# Reading a Mixed Surface: A Nanobody Against Stathmin-1-A

The target is Stathmin-1-A, and the binder is a nanobody, a single antibody domain that recognises its partner mainly through three loops. Both chains are numbered sequentially from their first residue.

Target sequence: MEIIYPPLVEQGIKYYSETENEPVDKGEFYRAMVDKKLITETGLPTEHAIEQGFVKDYYEKQNLSFEEFLDIYPIFQKYDADLFKFIDGFWEIPVDLKIELMEMLETDQLDYDDEQQINIYLEDR

Starting binder sequence: QVKLEESGGGLVQAGRSLRLSCAASEHLSNFLQVGWFRQAPGKERESVAVINNVLDKTSYADSVKGRFTISRDNAKKTLYLQMNSLKPEDTAVYYCAAPRLLDSKGFSWGQGTQVTVSS

A model of the two together, with the target as the first chain:
């Protein structure tokens, strides 16, 4: 029987496993995260978790500085800053970079943090 | 973002004690976990003591178990490491670190504080 766990649960387990000598039951970890109101029963961040600071707020406000933008999406630190254009209060990437990022998502070669940043950035773009 | 600043290191004789402090810019209960790590010259960084806020569990490396105690003061936004019965092999730079659930950089690290234990 294979159980597919939400990405946030797998991320939490990854951090636990990197610092702990004992394995953890994924189902127990999932339930603990739900009980702590870190995620919903479907594995999405709760408003409580964002408000308390357990989960980074990916809310992209209008008129962020470039430094503030990169704090939301650190994956973009590896790219030339000249690629980013400030349009109508938001930092935008060129079409070529968007295509590159979509290809990286399709090949599943990103770590969890990078994948989440790209998915969130592209969601409404 | 979050700032972490370690202090309390120094030169100490084997068998003595030190207490390290880590001042944070946010409440330590706001992170998935908080912990102390160390790195000796030419060696990989290793976990020393960690508090996991999901499981409400505290863990120690086998090499420090019974000698070191991690604690926190949420009101002061400070994490502590009480190090008793120090040994020369405890010599390292000690870092505090705290990941969030969706931290795109992984761990937020302090600058480190040197602990040197002489025999």
């Amino acid at each position: 029987m294979e159980i597919i766990y939400p990405p946030l649960v797998e991320q939490g387990i990854k951090y636990y496993s990197e610092t702990e000598n004992e394995p953890v039951d994924k189902g127990e970890f999932y339930r603990a995260m739900v009980d702590k109101k870190l995620i919903t029963e479907t594995g999405l961040p709760t408003e409580h978790a964002i408000e308390q600071g357990f989960v980074k707020d990916y809310y992209e406000k209008q008129n962020l500085s470039f430094e503030e933008f990169l704090d939301i999406y650190p994956i973009f630190q590896k790219y030339d800053a000249d690629l980013f254009k400030f349009i109508d209060g938001f930092w935008e990437i060129p079409v070529d970079l968007k295509i590159e990022l979509m290809e990286m998502l399709e090949t599943d070669q990103l770590d969890y943090d990078d994948e989440q940043q790209i998915n969130i950035y592209l969601e409404d773009r | 973002q979050v700032k972490l600043e370690e202090s309390g290191g120094g030169l100490v004789q084997a068998g003595r004690s030190l207490r390290l402090s880590c001042a944070a810019s946010e409440h330590l209960s706001n992170f998935l976990q908080v912990g102390w790590f160390r790195q000796a010259p030419g060696k990989e960084r290793e976990s020393v003591a960690v508090i996991n806020n999901v499981l409400d569990k505290t863990s120690y490396a086998d090499s420090v178990k019974g000698r070191f105690t991690i604690s926190r003061d949420n009101a002061k936004k400070t994490l502590y490491l009480q190090m008793n019965s120090l040994k020369p092999e405890d010599t390292a730079v000690y870092y505090c670190a705290a990941p969030r659930l969706l931290d795109s950089k992984g761990f937020s690290w302090g600058q480190g504080t040197q602990v040197t234990v002489s025999s």

The site poses a mixed chemical problem. Helices supply greasy and aromatic side chains, among them the target's Leu8, Tyr15, Tyr16, Phe29 and Met33. Charged residues sit close by: Glu18, Glu20, Lys36 and Lys56. A loop running from Gly53 to Tyr58 exposes backbone that can form hydrogen bonds. A binder must therefore bury hydrophobic surface, pair charges and satisfy backbone polarity, all within one small footprint.

Every structure here, and every gain, loss or neutral result, is a computed estimate; nothing has been measured. Each mutant is built on the current lead, the best design up to that point.

## Asn30 to Gly, Pro99 to Asp

With these two replacements, in the first and third loops, binding is predicted to improve, and both are carried forward. In the starting design, the binder's Asn30 only grazes the target's Gln52 and Phe54; Gly30 forms a backbone-to-backbone hydrogen bond with Phe54. Position 99 rests against the target's Tyr15 before and after. Losing the side chain at 30 may let the two backbones meet, though the mutant does not separate the two effects.

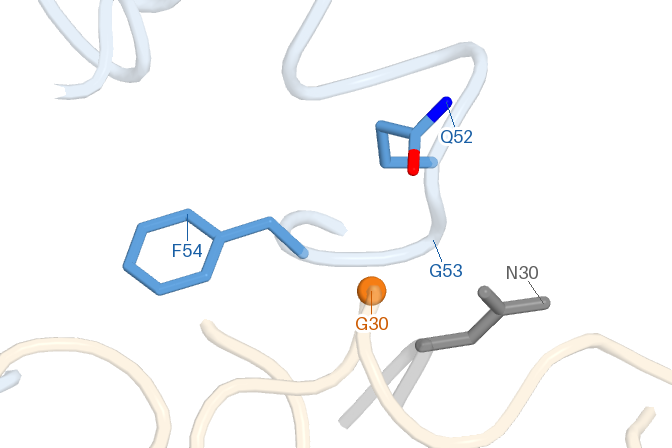
Asn30 to Gly in close-up, with the old side chain gray, the new residue orange and the target's Gln52, Gly53 and Phe54 blue. The close-ups each come from a single predicted structure, whose polar contacts are dashed; only those that persist from model to model count as bonds in the text.

## Gly30 to Phe, Val54 to Tyr, Ser59 to Tyr, Leu101 to Glu

The grip of this quadruple mutant on the target is predicted to loosen drastically, and the current lead stands. In that lead, third-loop Leu101 nestles among the target's Leu8, Gln11, Gly12, Tyr15, Phe54 and Val55, Val54 covers a greasy patch around Phe29 and Met33, and Ser59 hydrogen-bonds to Glu20. The mutant's modelled placement is too uncertain to read new contacts from. A plausible contributor is the negative charge of Glu101 in a largely hydrophobic pocket, but four changes arrive together.

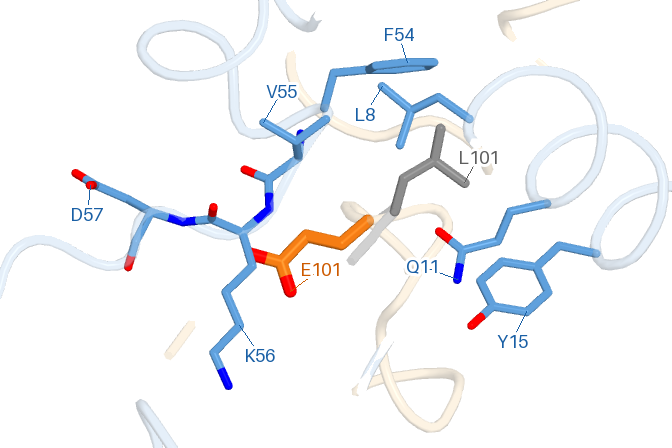
Leu101 to Glu, with the mutant laid onto the earlier design's pose, beside the target's Leu8, Gln11, Tyr15, Phe54, Val55, Lys56 and Asp57.

## Glu26 to Arg, His27 to Tyr, Leu55 to Phe, Ser59 to Arg

This mutant is predicted to bind the target less avidly than the current lead, which is kept. Yet the new side chains look busy. Arg26 hydrogen-bonds to the backbone of the target's Gln52, Tyr27 packs against Phe54, Phe55 extends Leu55's contacts with Tyr16, Glu28 and Phe29 to Val24 and Ala32, and Arg59 exchanges a hydrogen bond to Glu20 for a salt bridge. Meanwhile the binder's Leu32 and Val54 both lose their packing on the target's Phe54. The bulkier side chains may disturb that packing, but the contacts do not settle the matter.

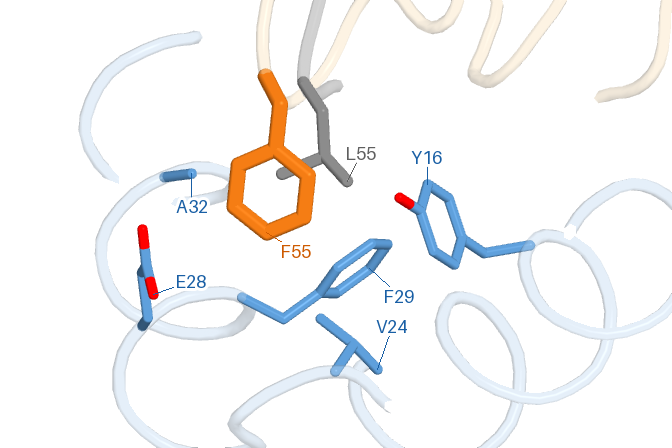
Leu55 to Phe, shown with the target's Tyr16, Val24, Glu28, Phe29 and Ala32.

## His27 to Gln, Leu32 to Val, Arg100 to Tyr, Leu102 to Arg

Within the binding region, this combination is predicted to disfavor binding strongly, so none of it is kept. The binder's Leu102 packs on the target's Leu8, Tyr58 and Tyr112; Arg102 touches Val55 instead and loses a backbone hydrogen bond to Tyr58. Val32 gives up Leu32's contacts with Tyr15 and Phe54 for Gly12, and Tyr100 keeps only Lys56 of the four residues Arg100 packs against. Position 27 makes no steady contact either way. A charged Arg102 probably suits this greasy neighborhood poorly.

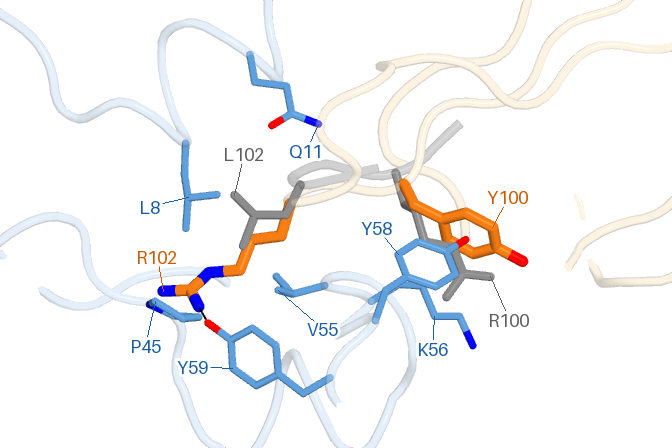
Leu102 to Arg and Arg100 to Tyr, near the target's Leu8, Gln11, Pro45, Val55, Lys56, Tyr58 and Tyr59.

## Gln33 to Leu, Leu102 to Pro, Asp103 to Ser

With these replacements, binding is predicted to weaken severely, and the current lead is retained. In it, Gln33's side chain hydrogen-bonds to the target's Thr19 and to the backbone of Tyr15, Leu102 adds backbone hydrogen bonds to Gln11 and Tyr58, and Asp103 lies against Lys56. No trustworthy placement emerges for the mutant, so its own contacts cannot be described. Proline's rigid ring may be hard to accommodate at 102, where the backbone itself takes part in binding.

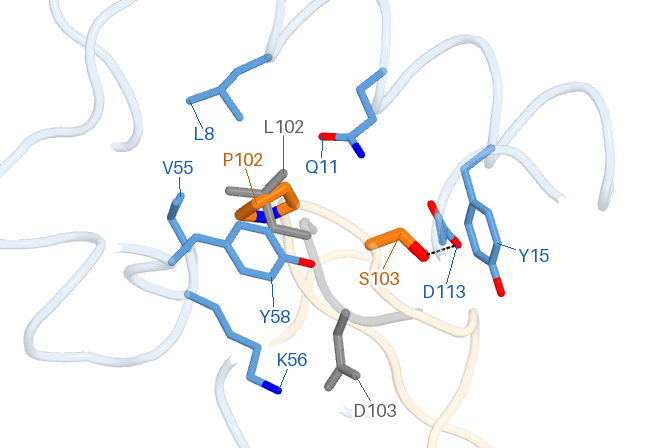
Leu102 to Pro and Asp103 to Ser, with the target's Leu8, Gln11, Tyr15, Val55, Lys56, Tyr58 and Asp113.

## Val54 to Ala, Arg100 to Lys, Asp103 to Glu, Phe107 to Leu

The grip of this mutant is predicted to loosen greatly, and its changes are dropped. Second-loop Val54 packs on the target's Phe29, Ala32, Met33 and Phe54; Ala54 reaches only Phe29. Lys100 hydrogen-bonds to the backbone of Gly53 but loses Arg100's packing from Gly53 to Lys56. Glu103 gives up Lys56 for a backbone hydrogen bond to Tyr15, and Leu107 merely brushes Thr19. The smaller side chain at 54 covers less greasy surface, which may be part of the cost.

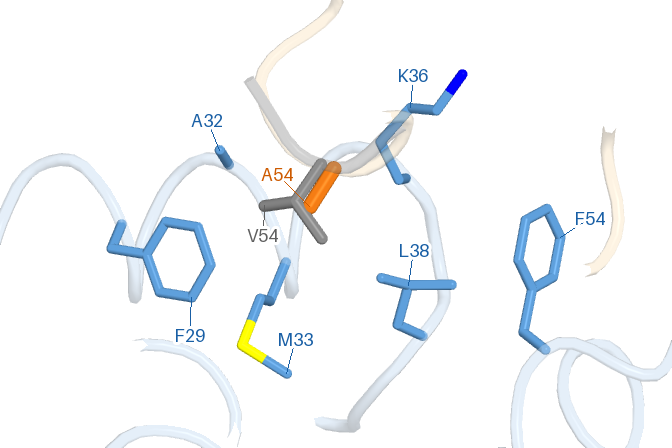
Val54 to Ala, with the target's Phe29, Ala32, Met33, Lys36, Leu38 and Phe54.

## Gln33 to Arg, Val54 to Phe, Arg100 to Tyr

This mutant is predicted to bind less avidly than the current lead, which again stands. Arg33 swaps Gln33's hydrogen bonds for a salt bridge with the target's Glu20. The binder's new Phe54 keeps Phe29, Ala32 and Met33 and adds Lys36 and Leu38, but leaves the target's own Phe54. Tyr100 makes only glancing contact where Arg100 packs firmly. The whole binder also shifts, and Gly30 loses its backbone hydrogen bond. The larger aromatic ring at 54 may help force that shift, though no single change can be blamed.

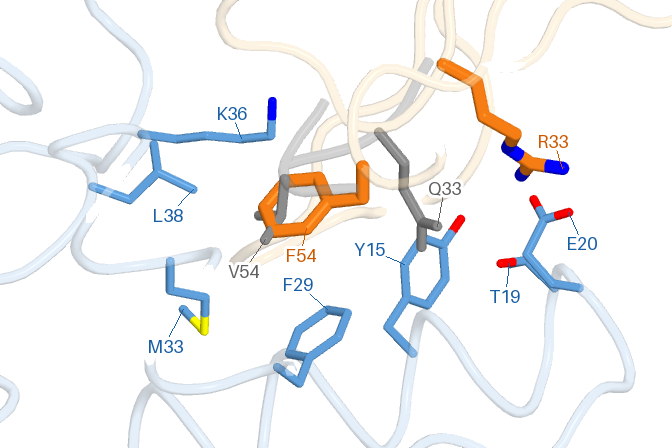
Val54 to Phe and Gln33 to Arg, beside the target's Tyr15, Thr19, Glu20, Phe29, Met33, Lys36 and Leu38.

## Leu32 to Arg, Leu101 to Lys

Within the binding region, this pair is predicted to disfavor binding strongly, and neither is kept. In the current lead, Leu32 packs on the target's Tyr15 and Phe54, while Leu101 fills its pocket and pairs backbone to backbone with Phe54 and Lys56. The mutant has no dependable modelled placement. Two positive charges replacing two buried leucines would be expected to pay a price for leaving water, but their separate shares are unknown.

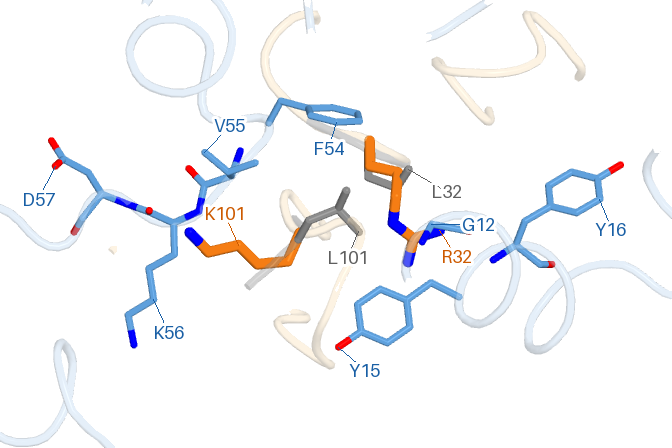
Leu101 to Lys and Leu32 to Arg, with the mutant laid onto the earlier design's pose, near the target's Gly12, Tyr15, Tyr16, Phe54, Val55, Lys56 and Asp57.

## Asp99 to Arg, Lys105 to Ser, Phe107 to Trp

With these third-loop replacements, binding is predicted to improve, and all three enter the current lead. Arg99 keeps Asp99's packing on the target's Tyr15 and adds a salt bridge with Glu18. Ser105 gives up Lys105's salt bridge with Asp71, and Trp107 touches Thr19 only lightly where Phe107 packs. Positive charge facing Glu18 is a reasonable explanation for the gain, though the three changes are not tested apart.

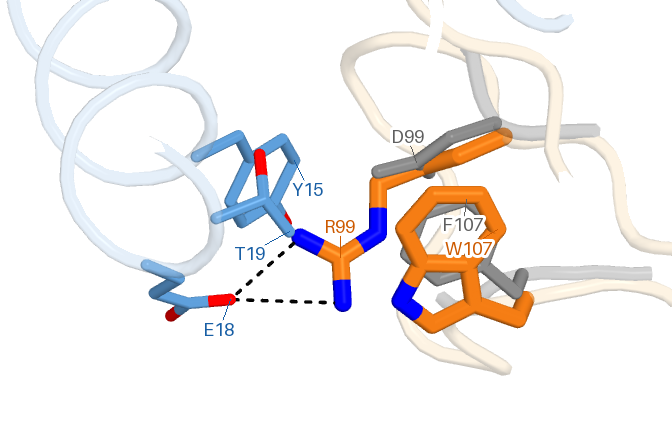
Asp99 to Arg and Phe107 to Trp, with the target's Tyr15, Glu18 and Thr19.

## Ser29 to Asp, Leu32 to Phe, Gln33 to Asp, Leu102 to Asn

The grip of this mutant on the target is predicted to tighten, and all four replacements are carried forward. Phe32 keeps Leu32's packing on the target's Tyr15 and Phe54 and adds Gly12 and Phe29. Asn102 loses Leu8, Val55 and Tyr112 but still packs on Tyr58, and its side chain hydrogen-bonds to the backbone of Lys56. Asp33 abandons Gln33's contacts altogether, and position 29 has no steady partner before or after. The broader aromatic face at 32 may outweigh what is lost at 33.

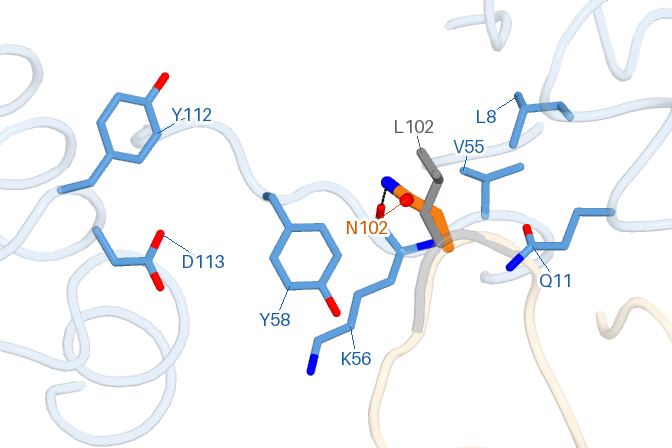
Leu102 to Asn, near the target's Leu8, Gln11, Val55, Lys56, Tyr58, Tyr112 and Asp113.

## Asn52 to Trp, Ser104 to Ile, Trp107 to Asn

This mutant is predicted to bind less avidly than the current lead, which is unchanged. Trp52 packs on the target's Tyr15 as well as Tyr16, the one residue Asn52 reaches. Ile104 keeps the backbone hydrogen bond to Tyr58 and packs on Tyr58 and Gln117, but cannot replace the hydrogen bond made by Ser104's side chain. Asn107 loses even Trp107's light touch on Thr19. Nearby, the binder's Phe32 lets go of Phe29 and Phe54, perhaps because the bulky Trp52 crowds the loops.

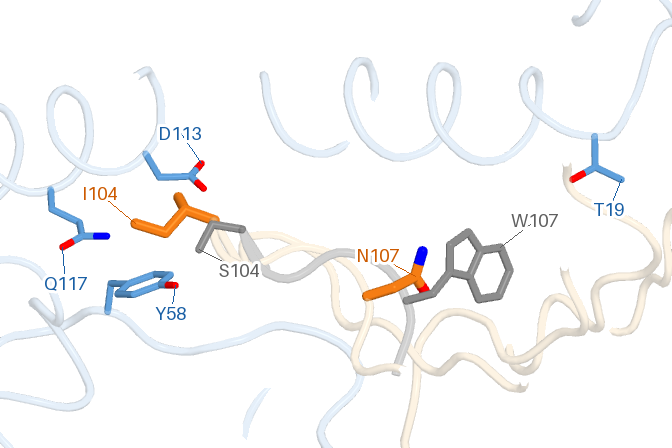
Ser104 to Ile and Trp107 to Asn, with the target's Thr19, Tyr58, Asp113 and Gln117.

## Phe31 to Leu, Val54 to Gly, Asp103 to Ser

Within the binding region, this trio is predicted to disfavor binding strongly, and it is set aside. Gly54 only grazes the target's Ala32, Lys36 and Leu38, where Val54 packs on Phe29, Ala32, Met33 and Phe54. Ser103 exchanges Asp103's salt bridge with Lys56 for a backbone hydrogen bond to Tyr15. Leu31 touches Gly53 and Phe54 as faintly as Phe31 does. The likeliest costs are the missing hydrophobic side chain at 54 and the missing charge at 103, which this mutant cannot rank.

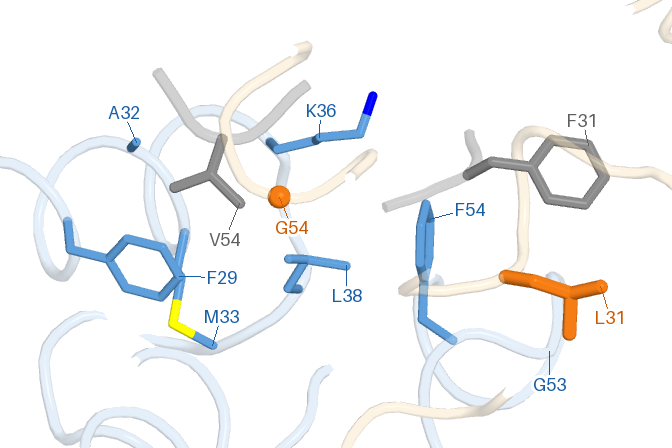
Val54 to Gly and Phe31 to Leu, beside the target's Phe29, Ala32, Met33, Lys36, Leu38, Gly53 and Phe54.

## Glu26 to Asn, Arg100 to Gln

With this pair, binding is predicted to weaken, and the current lead stays. The contacts suggest no obvious reason. Asn26 gains a side-chain hydrogen bond to the backbone of the target's Gln52, which Glu26 only grazes. Gln100 keeps Arg100's hydrogen bond to the backbone of Gly53, still packs there, and adds Lys56. Ser59 stops packing on Glu20, a small loss that hardly accounts for the result.

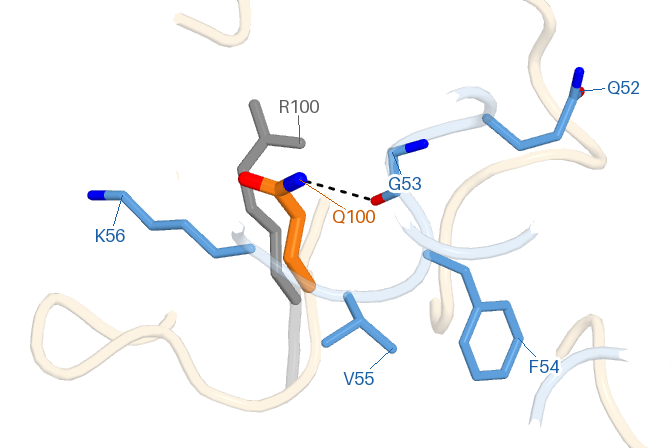
Arg100 to Gln, with the target's Gln52, Gly53, Phe54, Val55 and Lys56.

## Gly30 to Met, Arg100 to His, Asp103 to Phe

The grip of this mutant is predicted to loosen greatly, and nothing from it is kept. Met30 preserves the backbone pairing with the target's Phe54 and packs on His48 and Gln52. His100 retains the hydrogen bond to Gly53's backbone. Phe103 changes most: it drops the salt bridge with Lys56 and packs on Tyr58, Ile72, Gln116 and Ile120. An uncharged ring cannot form a salt bridge with Lys56, and the new greasy contacts may not repay that loss.

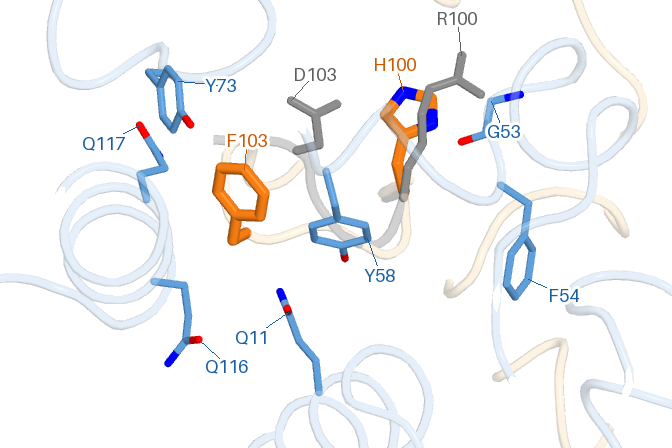
Asp103 to Phe and Arg100 to His, with the old binder laid onto the new pose, near the target's Gln11, Gly53, Phe54, Tyr58, Tyr73, Gln116 and Gln117.

## Phe31 to Leu, Lys57 to Val

This mutant is predicted to bind about as well as the current lead, so the lead is left as it is. Leu31, like Phe31, barely meets the target's Gly53 and Phe54. Val57 brushes Tyr16, as Lys57 does, and also Glu20. Both positions appear to lie at the edge of the contact, where a change of side chain alters little.

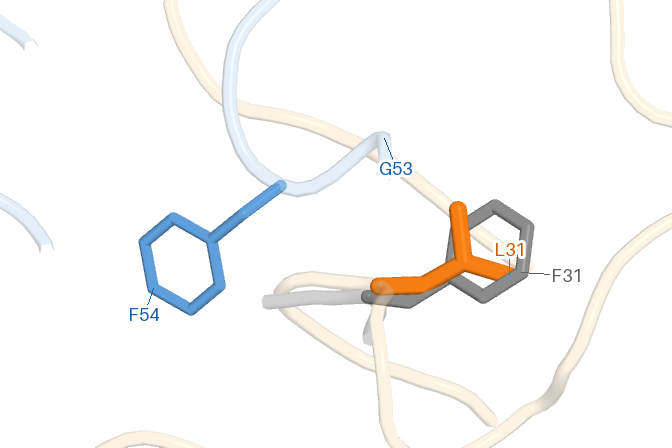
Phe31 to Leu, with the target's Gly53 and Phe54.

## Arg100 to Gly, Asp103 to Ser, Ser104 to Ala

Within the binding region, these three replacements are predicted to disfavor binding strongly, and the current lead survives. Gly100 has no side chain to hydrogen-bond to the backbone of the target's Gly53. Ser103 still packs on Lys56 but loses the salt bridge, and Ala104 loses both of Ser104's hydrogen bonds to Tyr58. The inference is cumulative: three neighboring polar anchors disappear at once, and their individual weights stay hidden.

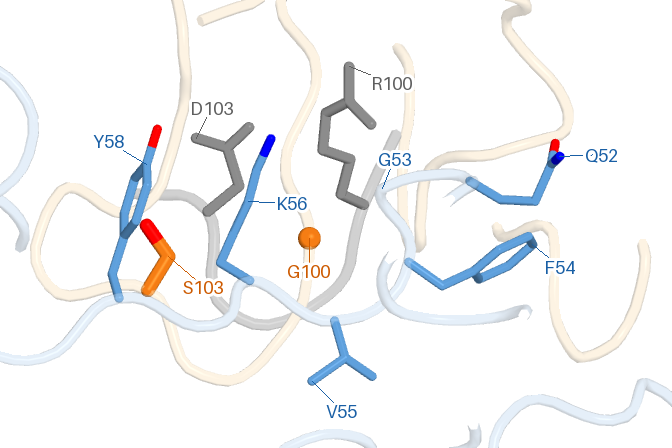
Arg100 to Gly and Asp103 to Ser, with the target's Gln52, Gly53, Phe54, Val55, Lys56 and Tyr58.

## The best design

The best design is the mutant that brought in Asp29, Phe32, Asp33 and Asn102, on top of the earlier Gly30, Arg99, Ser105 and Trp107. It is predicted to bind far better than the starting design, through a confidently modelled interface.

Final binder sequence: QVKLEESGGGLVQAGRSLRLSCAASEHLDGFFDVGWFRQAPGKERESVAVINNVLDKTSYADSVKGRFTISRDNAKKTLYLQMNSLKPEDTAVYYCAARRLNDSSGWSWGQGTQVTVSS

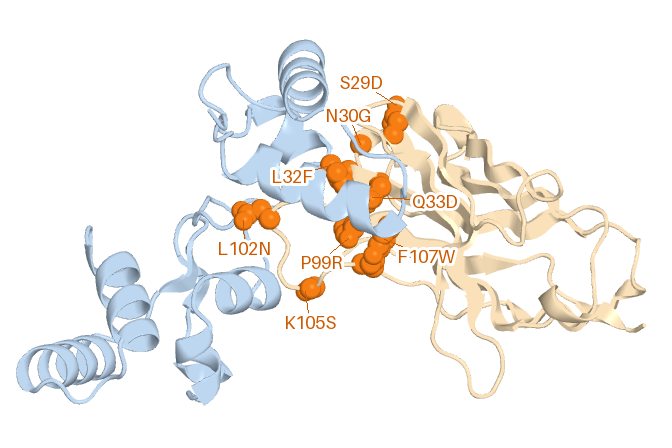
The whole final complex, with the target pale blue, the binder pale orange and the side chains that differ from the start as orange spheres.

## What this target wants from a binder

The predictions favor a hydrophobic core ringed by polar anchors. At the core, binder position 101 wants leucine: both charged replacements coincide with severe predicted losses. Position 54 wants valine, since smaller and larger side chains alike are predicted to fare worse, always in company. Position 32 favors a broad aromatic such as phenylalanine over valine or arginine.

Around that core, Arg99 suits the target's Glu18, and Asp103 suits Lys56; serine, glutamate and phenylalanine at 103 all appear in mutants with much weaker predicted binding. Arg100 seems worth keeping, as every substitute tried there accompanies a predicted loss, though the contacts do not always show why. Ser104 offers hydrogen bonds to Tyr58 that isoleucine and alanine do not fully replace. At 102, asparagine is favored, while arginine and proline are best avoided. Glycine serves well at 30, where phenylalanine and methionine both appear in mutants predicted to be much weaker.

Positions 31 and 57 look tolerant. Added contacts are no guarantee of a gain: several mutants acquire new ones, yet their predicted binding is still weaker. Because nearly every replacement was tested alongside others, these preferences are best treated as hypotheses for single-change tests.